User: A tryptophan sits on a helix beside the sheet at this site on a Mycobacterium serine/threonine protein kinase. How does the starting minibinder meet that surface?

Target, possibly one domain: MEGSLERVVCGQSSDPSGPSHAVFLLYATPNDVTRNFAHGAGVAGYSVASSCPGDQASPGTWGDSYRDQTAGLVECGTSAAGKPAVIWTDDDIRRLGIVEGNDIDTLYRWWRGNA

Starting binder: RRRLRSFRARTRARRDGDRITVRATAGNWTVEIEALEEAFESGDGLTLDPSWRSGNLRALAALAVRRAYRRLTDDDRVEIDEPVEVDPRDRRR

Structure prediction before any mutation:
């Protein structure tokens, strides 16, 4: 998305269950991250699924439920090329992340363990 | 002492206004970094860490990016296809 301070694009993860493609974007403020989360899926050609695996909300929040603390937003979807994707924000570090893989269940599990 | 690991890495760098894009590939591994040129010039470097990766890939990315950016000083575009040698124990500074 336009307005990022830094953008990093990675290919295949060395973890066999990990993403085949990743994009990380750094923004100046948390509000910038949230704005780009709302626009990034539609503008980048991603379609948003109505849920993530395990009947989880999409879009929804993620974070530390023990402290009732939200770390950011998350959604599941599909790239324009038809690849499963997970898109999320991490507000404290002003980061938008996008990962793609071949199987949404495996990708979402990876995301939960590695984000 | 262990031998340095040698990777055949292709890197491309391009200047577009005040932003620099560097793309490095080695086999199936790829990374592309885009940022304001001042992030490449400063000793503080880039903020995002491209490494969900082992130290070897982080070191390779750092060396490839630095090599491509250094060659870019007189041109808006450069491509380098040469071996990059890394010490497996080396960590980015």
């Amino acid at each position: 998305m336009e307005g990022s301070l830094e953008r990093v694009v990675c290919g295949q993860s060395s973890d066999p269950s990990g993403p085949s493609h990743a994009v990380f974007l750094l923004y100046a403020t948390p509000n910038d991250v949230t704005r780009n989360f709302a626009h990034g899926a539609g503008v980048a050609g991603y379609s948003v699924a109505s849920s993530c695996p395990g009947d989880q909300a999409s879009p929804g929040t993620w974070g530390d439920s023990y402290r009732d603390q939200t770390a950011g937003l998350v959604e599941c979807g599909t790239s324009a090329a038809g690849k499963p994707a997970v898109i999320w924000t991490d507000d404290d570090i002003r980061r938008l992340g996008i990962v793609e893989g071949n199987d949404i269940d495996t990708l979402y599990r990876w995301w939960r363990g590695n984000a | 002492r262990r031998r340095l690991r040698s990777f055949r890495a292709r890197t491309r760098a391009r200047r577009d206004g005040d932003r620099i894009t560097v793309r490095a590939t080695a086999g199936n591994w790829t990374v592309e970094i885009e940022a304001l040129e001042e992030a490449f010039e400063s000793g503080d470097g880039l903020t995002l860490d491209p490494s969900w990766r082992s130290g070897n890939l982080r070191a390779l990315a750092a060396l490839a990016v630095r090599r491509a950016y250094r060659r870019l000083t007189d041109d808006d575009r450069v491509e380098i296809d040469e071996p990059v040698e890394v010490d497996p124990r080396d960590r980015r500074r």

Model: That tryptophan, target W110, forms a nonpolar patch with target C10, P19, A22 and F24, covered by binder W52. The binder's third strand pairs backbone to backbone with target R7, V9 and G11, while binder L48 rests against target V8, F24 and L26. All structures and outcomes here are computed, with no experiment behind them.

User: Does D44S/T47E/R53F push the binder's predicted affinity up or down?

Model: Up sharply, in the prediction. Binder loop residue R53 has no lasting contact, whereas F53 nestles among target C10, P19, A22, F24 and W110, and binder W52 shifts toward target N114. E47 adds a salt bridge to target R94. Burying the ring plausibly helps, though no mutation is isolated. This becomes the working design.

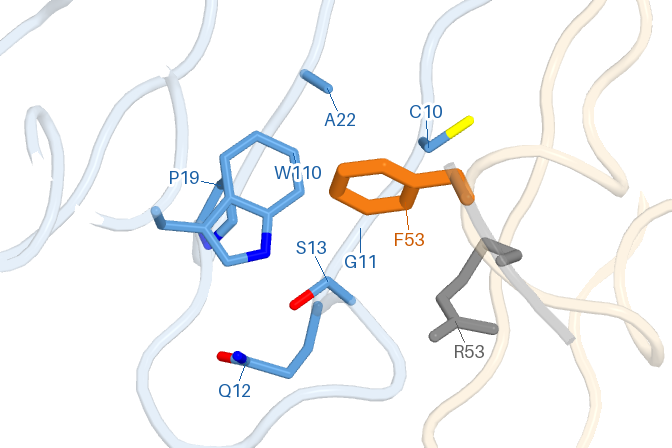
R53F near target C10, P19 and W110, with the old side chain gray, the new orange and target residues blue. These views use one predicted model apiece and draw its polar contacts as dashes; the text goes by what most predictions agree on, which may be fewer bonds.

User: Is E47T/W52Y/F53R likely to make the binder stickier?

Model: No, it is predicted to be far less sticky. Y52 covers the patch, but R53 contributes no stable contact and T47 loses the bridge to target R94. The binder shifts, and its L48 leaves target E6. The working design stays, as after any losing step.

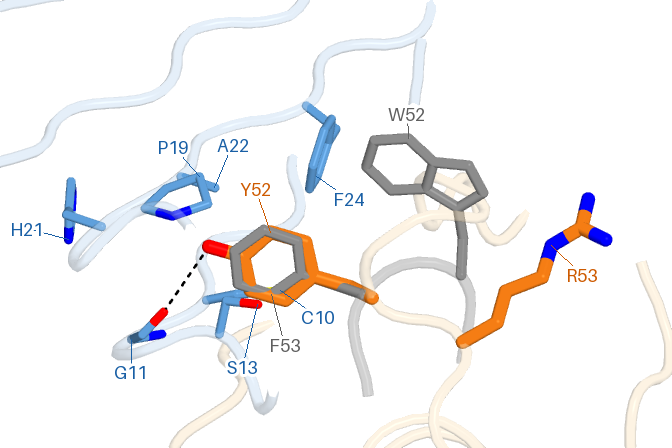
W52Y/F53R near target C10, P19 and F24.

User: How would E32L/L48F/R91I change the interaction?

Model: It is predicted to weaken it greatly, with no reliable binding arrangement. L32, on the pairing strand, cannot keep the salt bridge to target R7, and phenylalanine may crowd the place where L48, on the binder's second helix, fits.

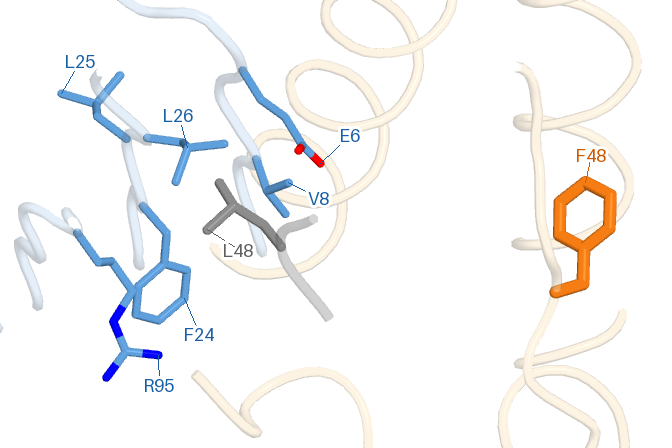
L48F near target V8, F24 and L26.

User: I'd welcome your opinion on whether S42P/E47L/L48A moves affinity up or down.

Model: Down, as modelled. L47 keeps its backbone hydrogen bond to target E6 but loses the salt bridge. A48 gives up leucine's contacts with target V8, F24 and L26, and leaving these unreplaced probably hurts.

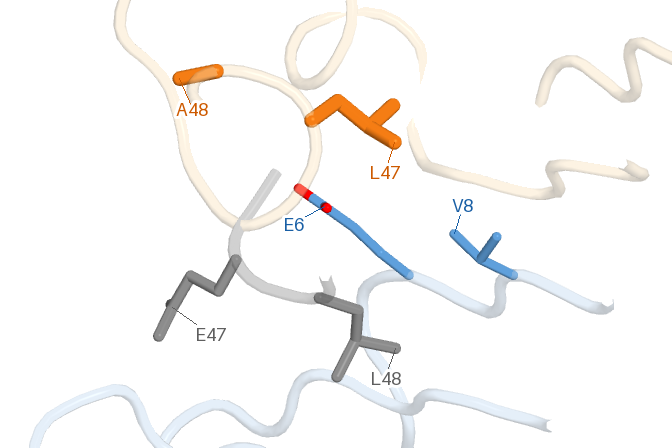
E47L/L48A near target E6 and V8.

User: Should T30A/E34K/F53L make it stickier?

Model: No, the prediction is much weaker binding, without a dependable placement. K34 puts a positive charge where glutamate pairs with target R7, and L53 offers the patch less surface than a ring. Either could matter.

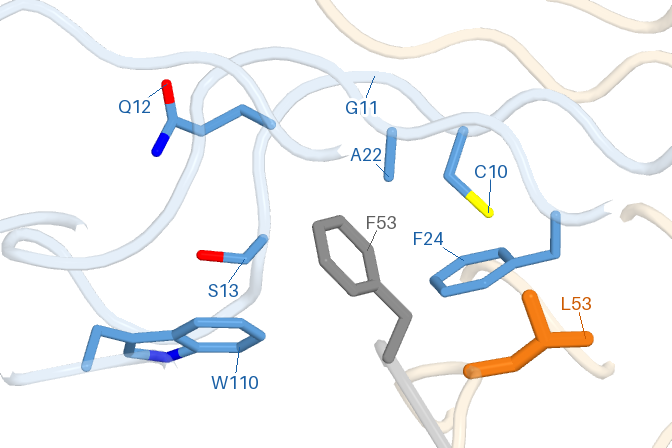
F53L near target C10, F24 and W110.

User: What would T30F/L48K/R91Y do to the interaction?

Model: It is predicted to weaken it. F30 gains packing along target V9 to G11, but K48 keeps only target L26 from leucine's contacts and brings its charge near target R94. Repulsion and lost packing seem to outweigh the gain.

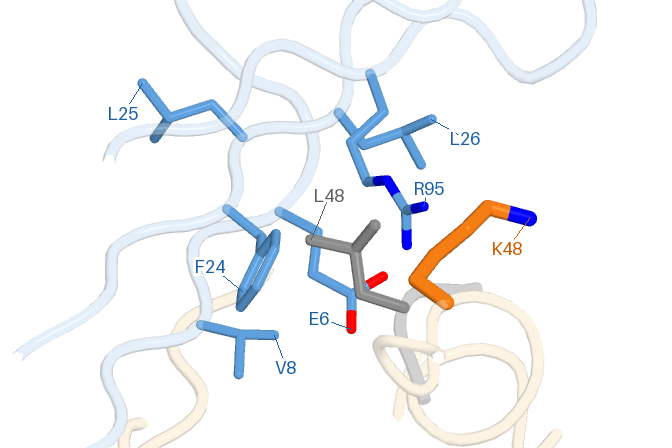
L48K near target F24, L26 and R95.

User: Does I33Y/F53Q/D90N raise or lower affinity?

Model: It lowers the computed affinity. Y33 still meets target V8, but polar Q53 reaches only target S13, and binder L57 leaves target C10. Losing the ring's nonpolar contacts is the likeliest cause.

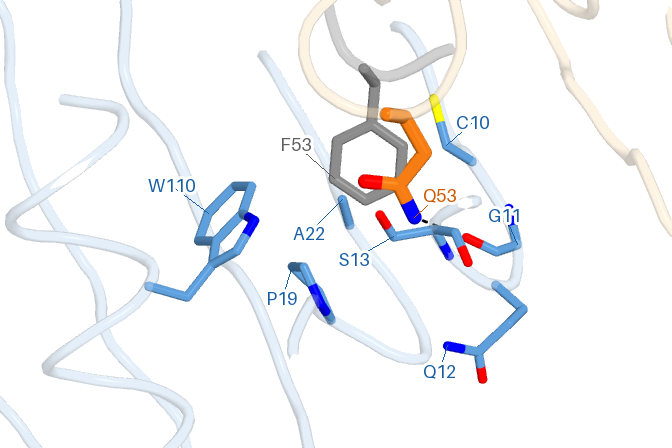
F53Q near target C10, S13 and W110.

User: Is V31A/E32S/L48M likely to tighten binding?

Model: No, binding is expected to be far looser, and no credible complex emerges. S32 removes the charge facing target R7, A31 trims a side chain on the pairing strand, and methionine is more flexible than leucine. Their effects cannot be separated.

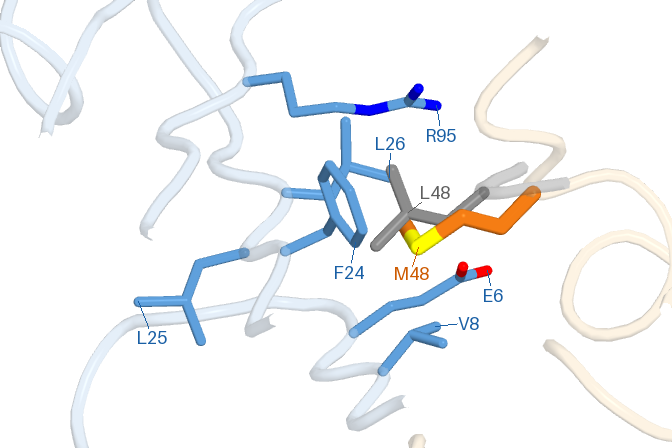
L48M near target V8, F24 and L26.

User: How would A35Y/F53N/R92N affect the interaction?

Model: It would weaken it severely in the model, leaving the binder's position uncertain. Small, polar asparagine seems a poor substitute for F53, and tyrosine may be too large where A35 meets target E6.

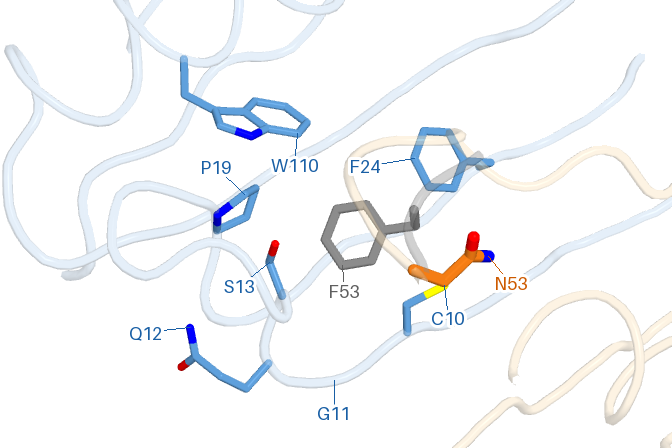
F53N near target P19, F24 and W110.

User: Up or down for affinity with F7Y/S42A/L48A?

Model: Far down, by prediction, with no trustworthy arrangement. Binder F7 and S42 make no regular target contact, so suspicion falls on removing leucine's bulk with nothing to compensate, though effects on the fold are possible.

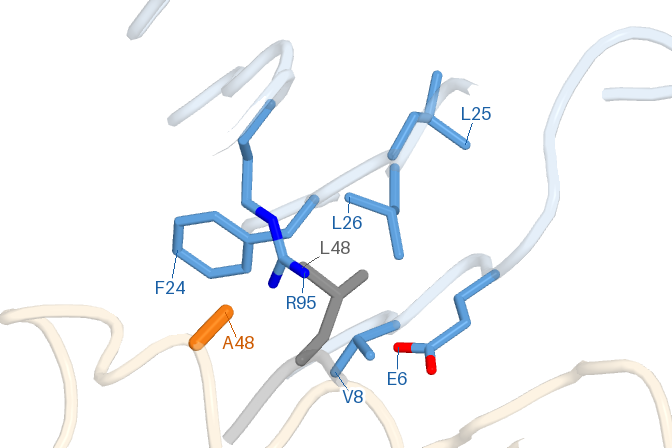
L48A near target V8, F24 and L26.

User: Is R19Q/D90S/R93E likely to make it stickier?

Model: No, it is predicted to be much less sticky. R19, on the binder's second strand, hydrogen bonds to the backbone of target S4, and the shorter glutamine does not. In the binder's tail, S90 and E93 lose faint contacts with target S14 and N114. Binder F53 also slips away from target P19 and W110, so changes at the rim may loosen the centre.

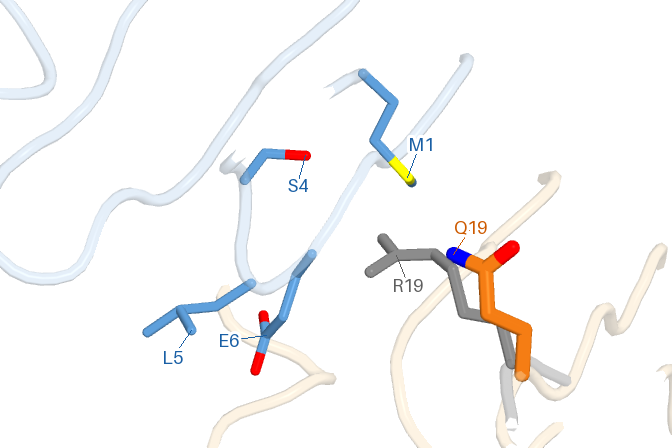
R19Q near target S4, L5 and E6.

User: How would L46V/L48A/D49I change the interaction?

Model: It is predicted to strengthen it, and this becomes the working design. Unlike D49, loop residue I49 lies against target V8 and F24. The backbones of binder E47 and A48 bond to target R95, and binder P50 meets target F24 and R95, although V46 only grazes the target and the bridge to target R94 goes. Alanine apparently works here because its neighbours take over much of the packing.

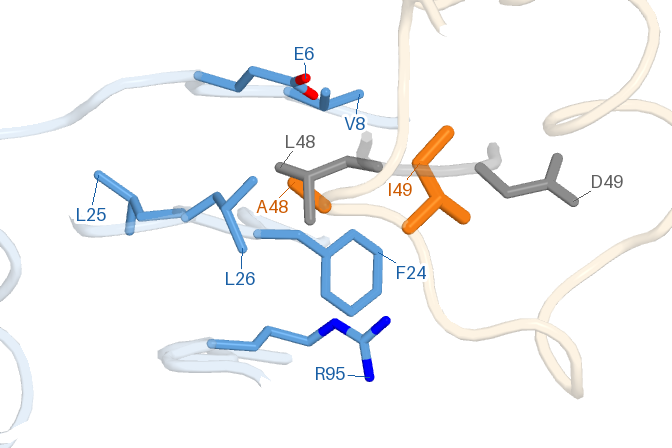
L48A/D49I near target V8, F24 and R95.

User: Does E32L/F53A/D90E push affinity up or down?

Model: Down steeply, as computed, and the binder finds no convincing position. Alanine's methyl group cannot span target C10, P19, A22, F24 and W110 as F53 does. E32 now holds target V9 through its backbone alone, which leucine could in principle do too, so the missing ring is the more obvious suspect.

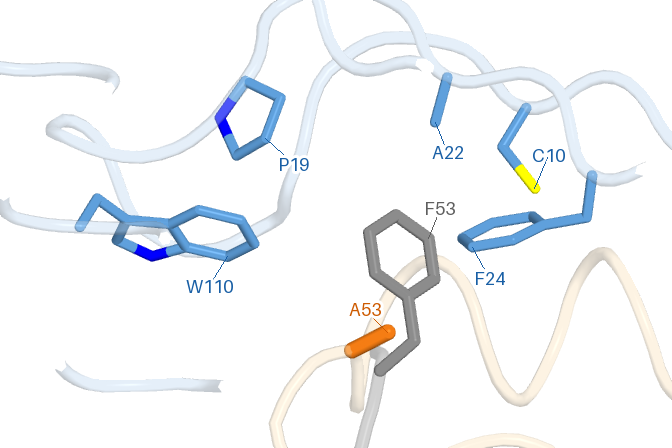
F53A near target C10, F24 and W110.

User: Would V31L/E32F/G45K make the binder stickier?

Model: No, it is expected to be far less sticky, with no well-defined complex. V31 brushes target V8 to C10, E32 pairs with target V9, and G45, on the second helix, just reaches target E6. Each replacement is larger, so crowding is possible, but the contacts do not establish a cause.

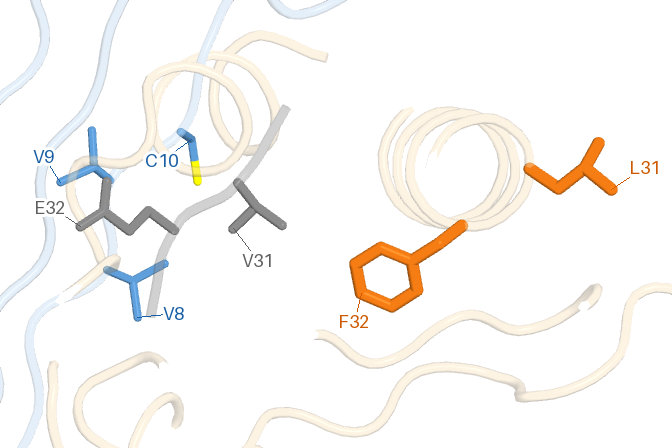
V31L/E32F near target V8, V9 and C10.

User: What would E34L/L57K/R92F do to the interaction?

Model: It would weaken the modelled interaction greatly. L34 keeps the backbone bond to target R7. On the binder's third helix, K57 trades leucine's packing against target C10 and S13 for a hydrogen bond to the backbone of target Q12. In the tail, F92 loses arginine's hydrogen bond and packing with target N114. The new bond probably cannot make up for these losses.

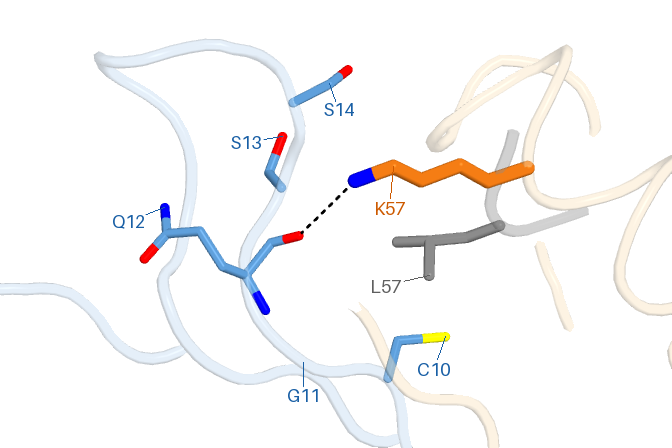
L57K near target C10, Q12 and S13.

User: Does V46L/R89T/D90N move affinity up or down?

Model: Down, in the prediction. V46 lightly touches target E6 and V8, while L46 grazes only E6. T89 loses a backbone hydrogen bond to target S14, and N90 drifts from that same serine. Releasing the tail may be the cost, though all these contacts are modest.

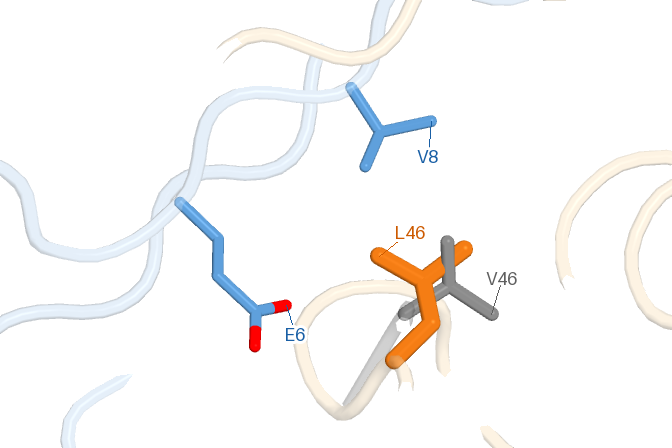
V46L near target E6 and V8.

User: Is R19Q/P88Q/R92Y likely to tighten binding?

Model: No, predicted binding is looser. Q19 rests against target M1 instead of bonding to target S4, Y92 gives up target N114, and binder I49 loses target F24. Position 88 stays out of the interface either way. Both arginines seem to supply useful hydrogen bonds at the rim, but neither is changed alone.

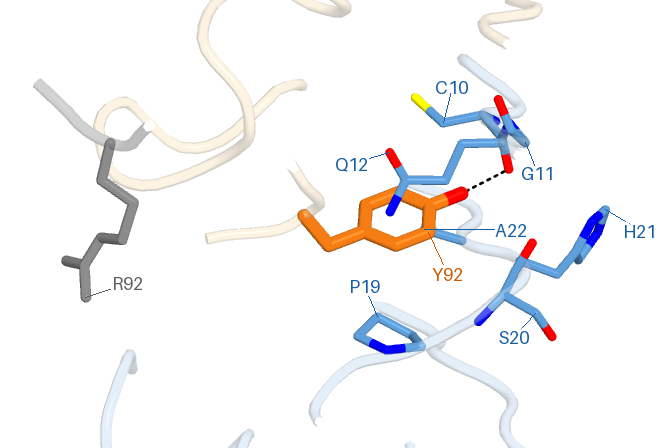
R92Y shown with target Q12, P19 and H21.

User: How would E47D/L57A/A59P affect the interaction?

Model: It is expected to weaken it. D47 loses the backbone hydrogen bonds to target E6 and R95, and A57 only skims target C10, where leucine packs. Binder A48 and I49 also lose some of their contacts, although binder T30 gains a bond to target G11. P59 stays clear of the target but may distort the third helix, since proline cannot donate a backbone hydrogen bond.

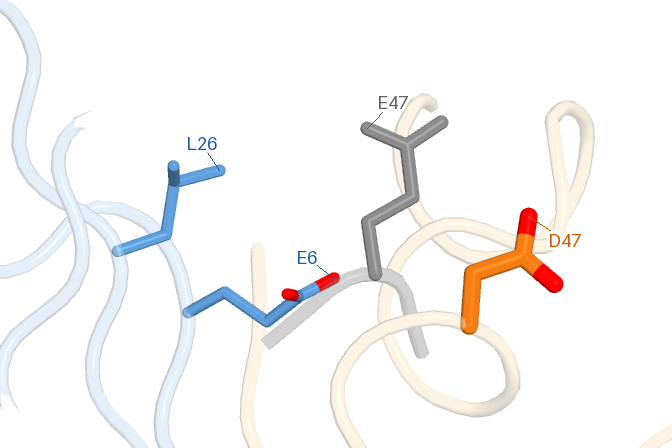
E47D near target E6 and L26.

User: Does W52Y/L57V/V84I push affinity up or down?

Model: Up, as modelled, and this becomes the working design. Y52 keeps tryptophan's contacts with target W110, N114 and A115 but lets go of target W88. V57 keeps target C10 and leaves target S13, while I84, on the fourth strand, is outside the interface. Binder I49 now reaches target C10, F53 meets target Q12, and T30 bonds to target G11. The smaller side chains at 52 and 57 may let their neighbours settle closer, though no single mutation can take the credit.

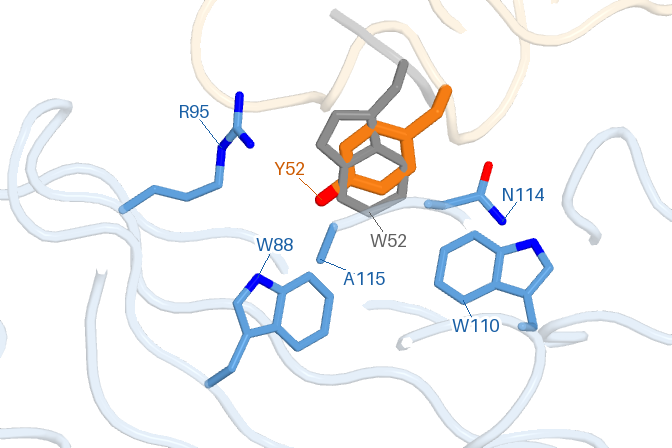
W52Y near target W110, N114 and A115.

User: Which design is best overall, and what does this target want from a binder?

Model: The best is this last working design, which combines D44S/T47E/R53F, L46V/L48A/D49I and W52Y/L57V/V84I. It is predicted to bind far better than the start, with a confidently modelled interface.

Final binder: RRRLRSFRARTRARRDGDRITVRATAGNWTVEIEALEEAFESGSGVEAIPSYFSGNVRALAALAVRRAYRRLTDDDRVEIDEPIEVDPRDRRR

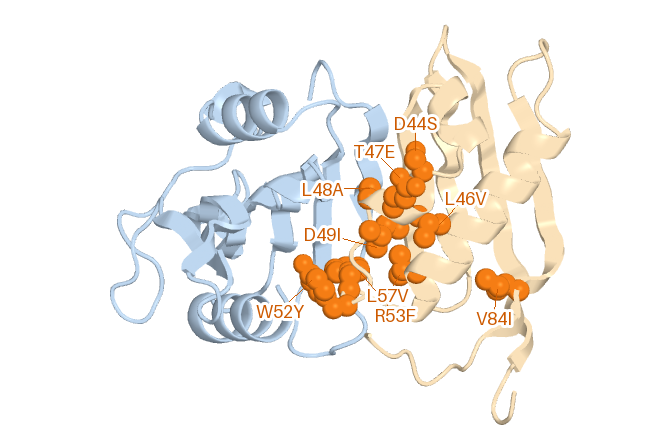
The whole final complex, with the target pale blue, the binder pale orange and side chains that differ from the start as orange spheres.

The predictions favor phenylalanine at binder position 53, filling the patch of target C10, P19, A22, F24 and W110. Every step that replaces it fares worse, though always alongside other mutations. Beside it they favor an aromatic residue at 52, against target W110 and N114, and valine or leucine at 57, against target C10.

They also favor nonpolar cover for target V8 and F24, from binder L48 or, better, from A48 together with I49 and P50. The polar framework is the binder's third strand paired along target L5 to G11, plus backbone bonds from binder 47 and 48 around target E6 and R95. At the rim, binder R19 and R92 appear worth keeping for their hydrogen bonds to target S4 and N114.

The predictions argue against small or polar residues at 53, shrinking 48 without replacing its packing, and lysine facing target R7, R94 or C10. Reworking the pairing strand also calls for caution, since every step that mutates it comes out worse.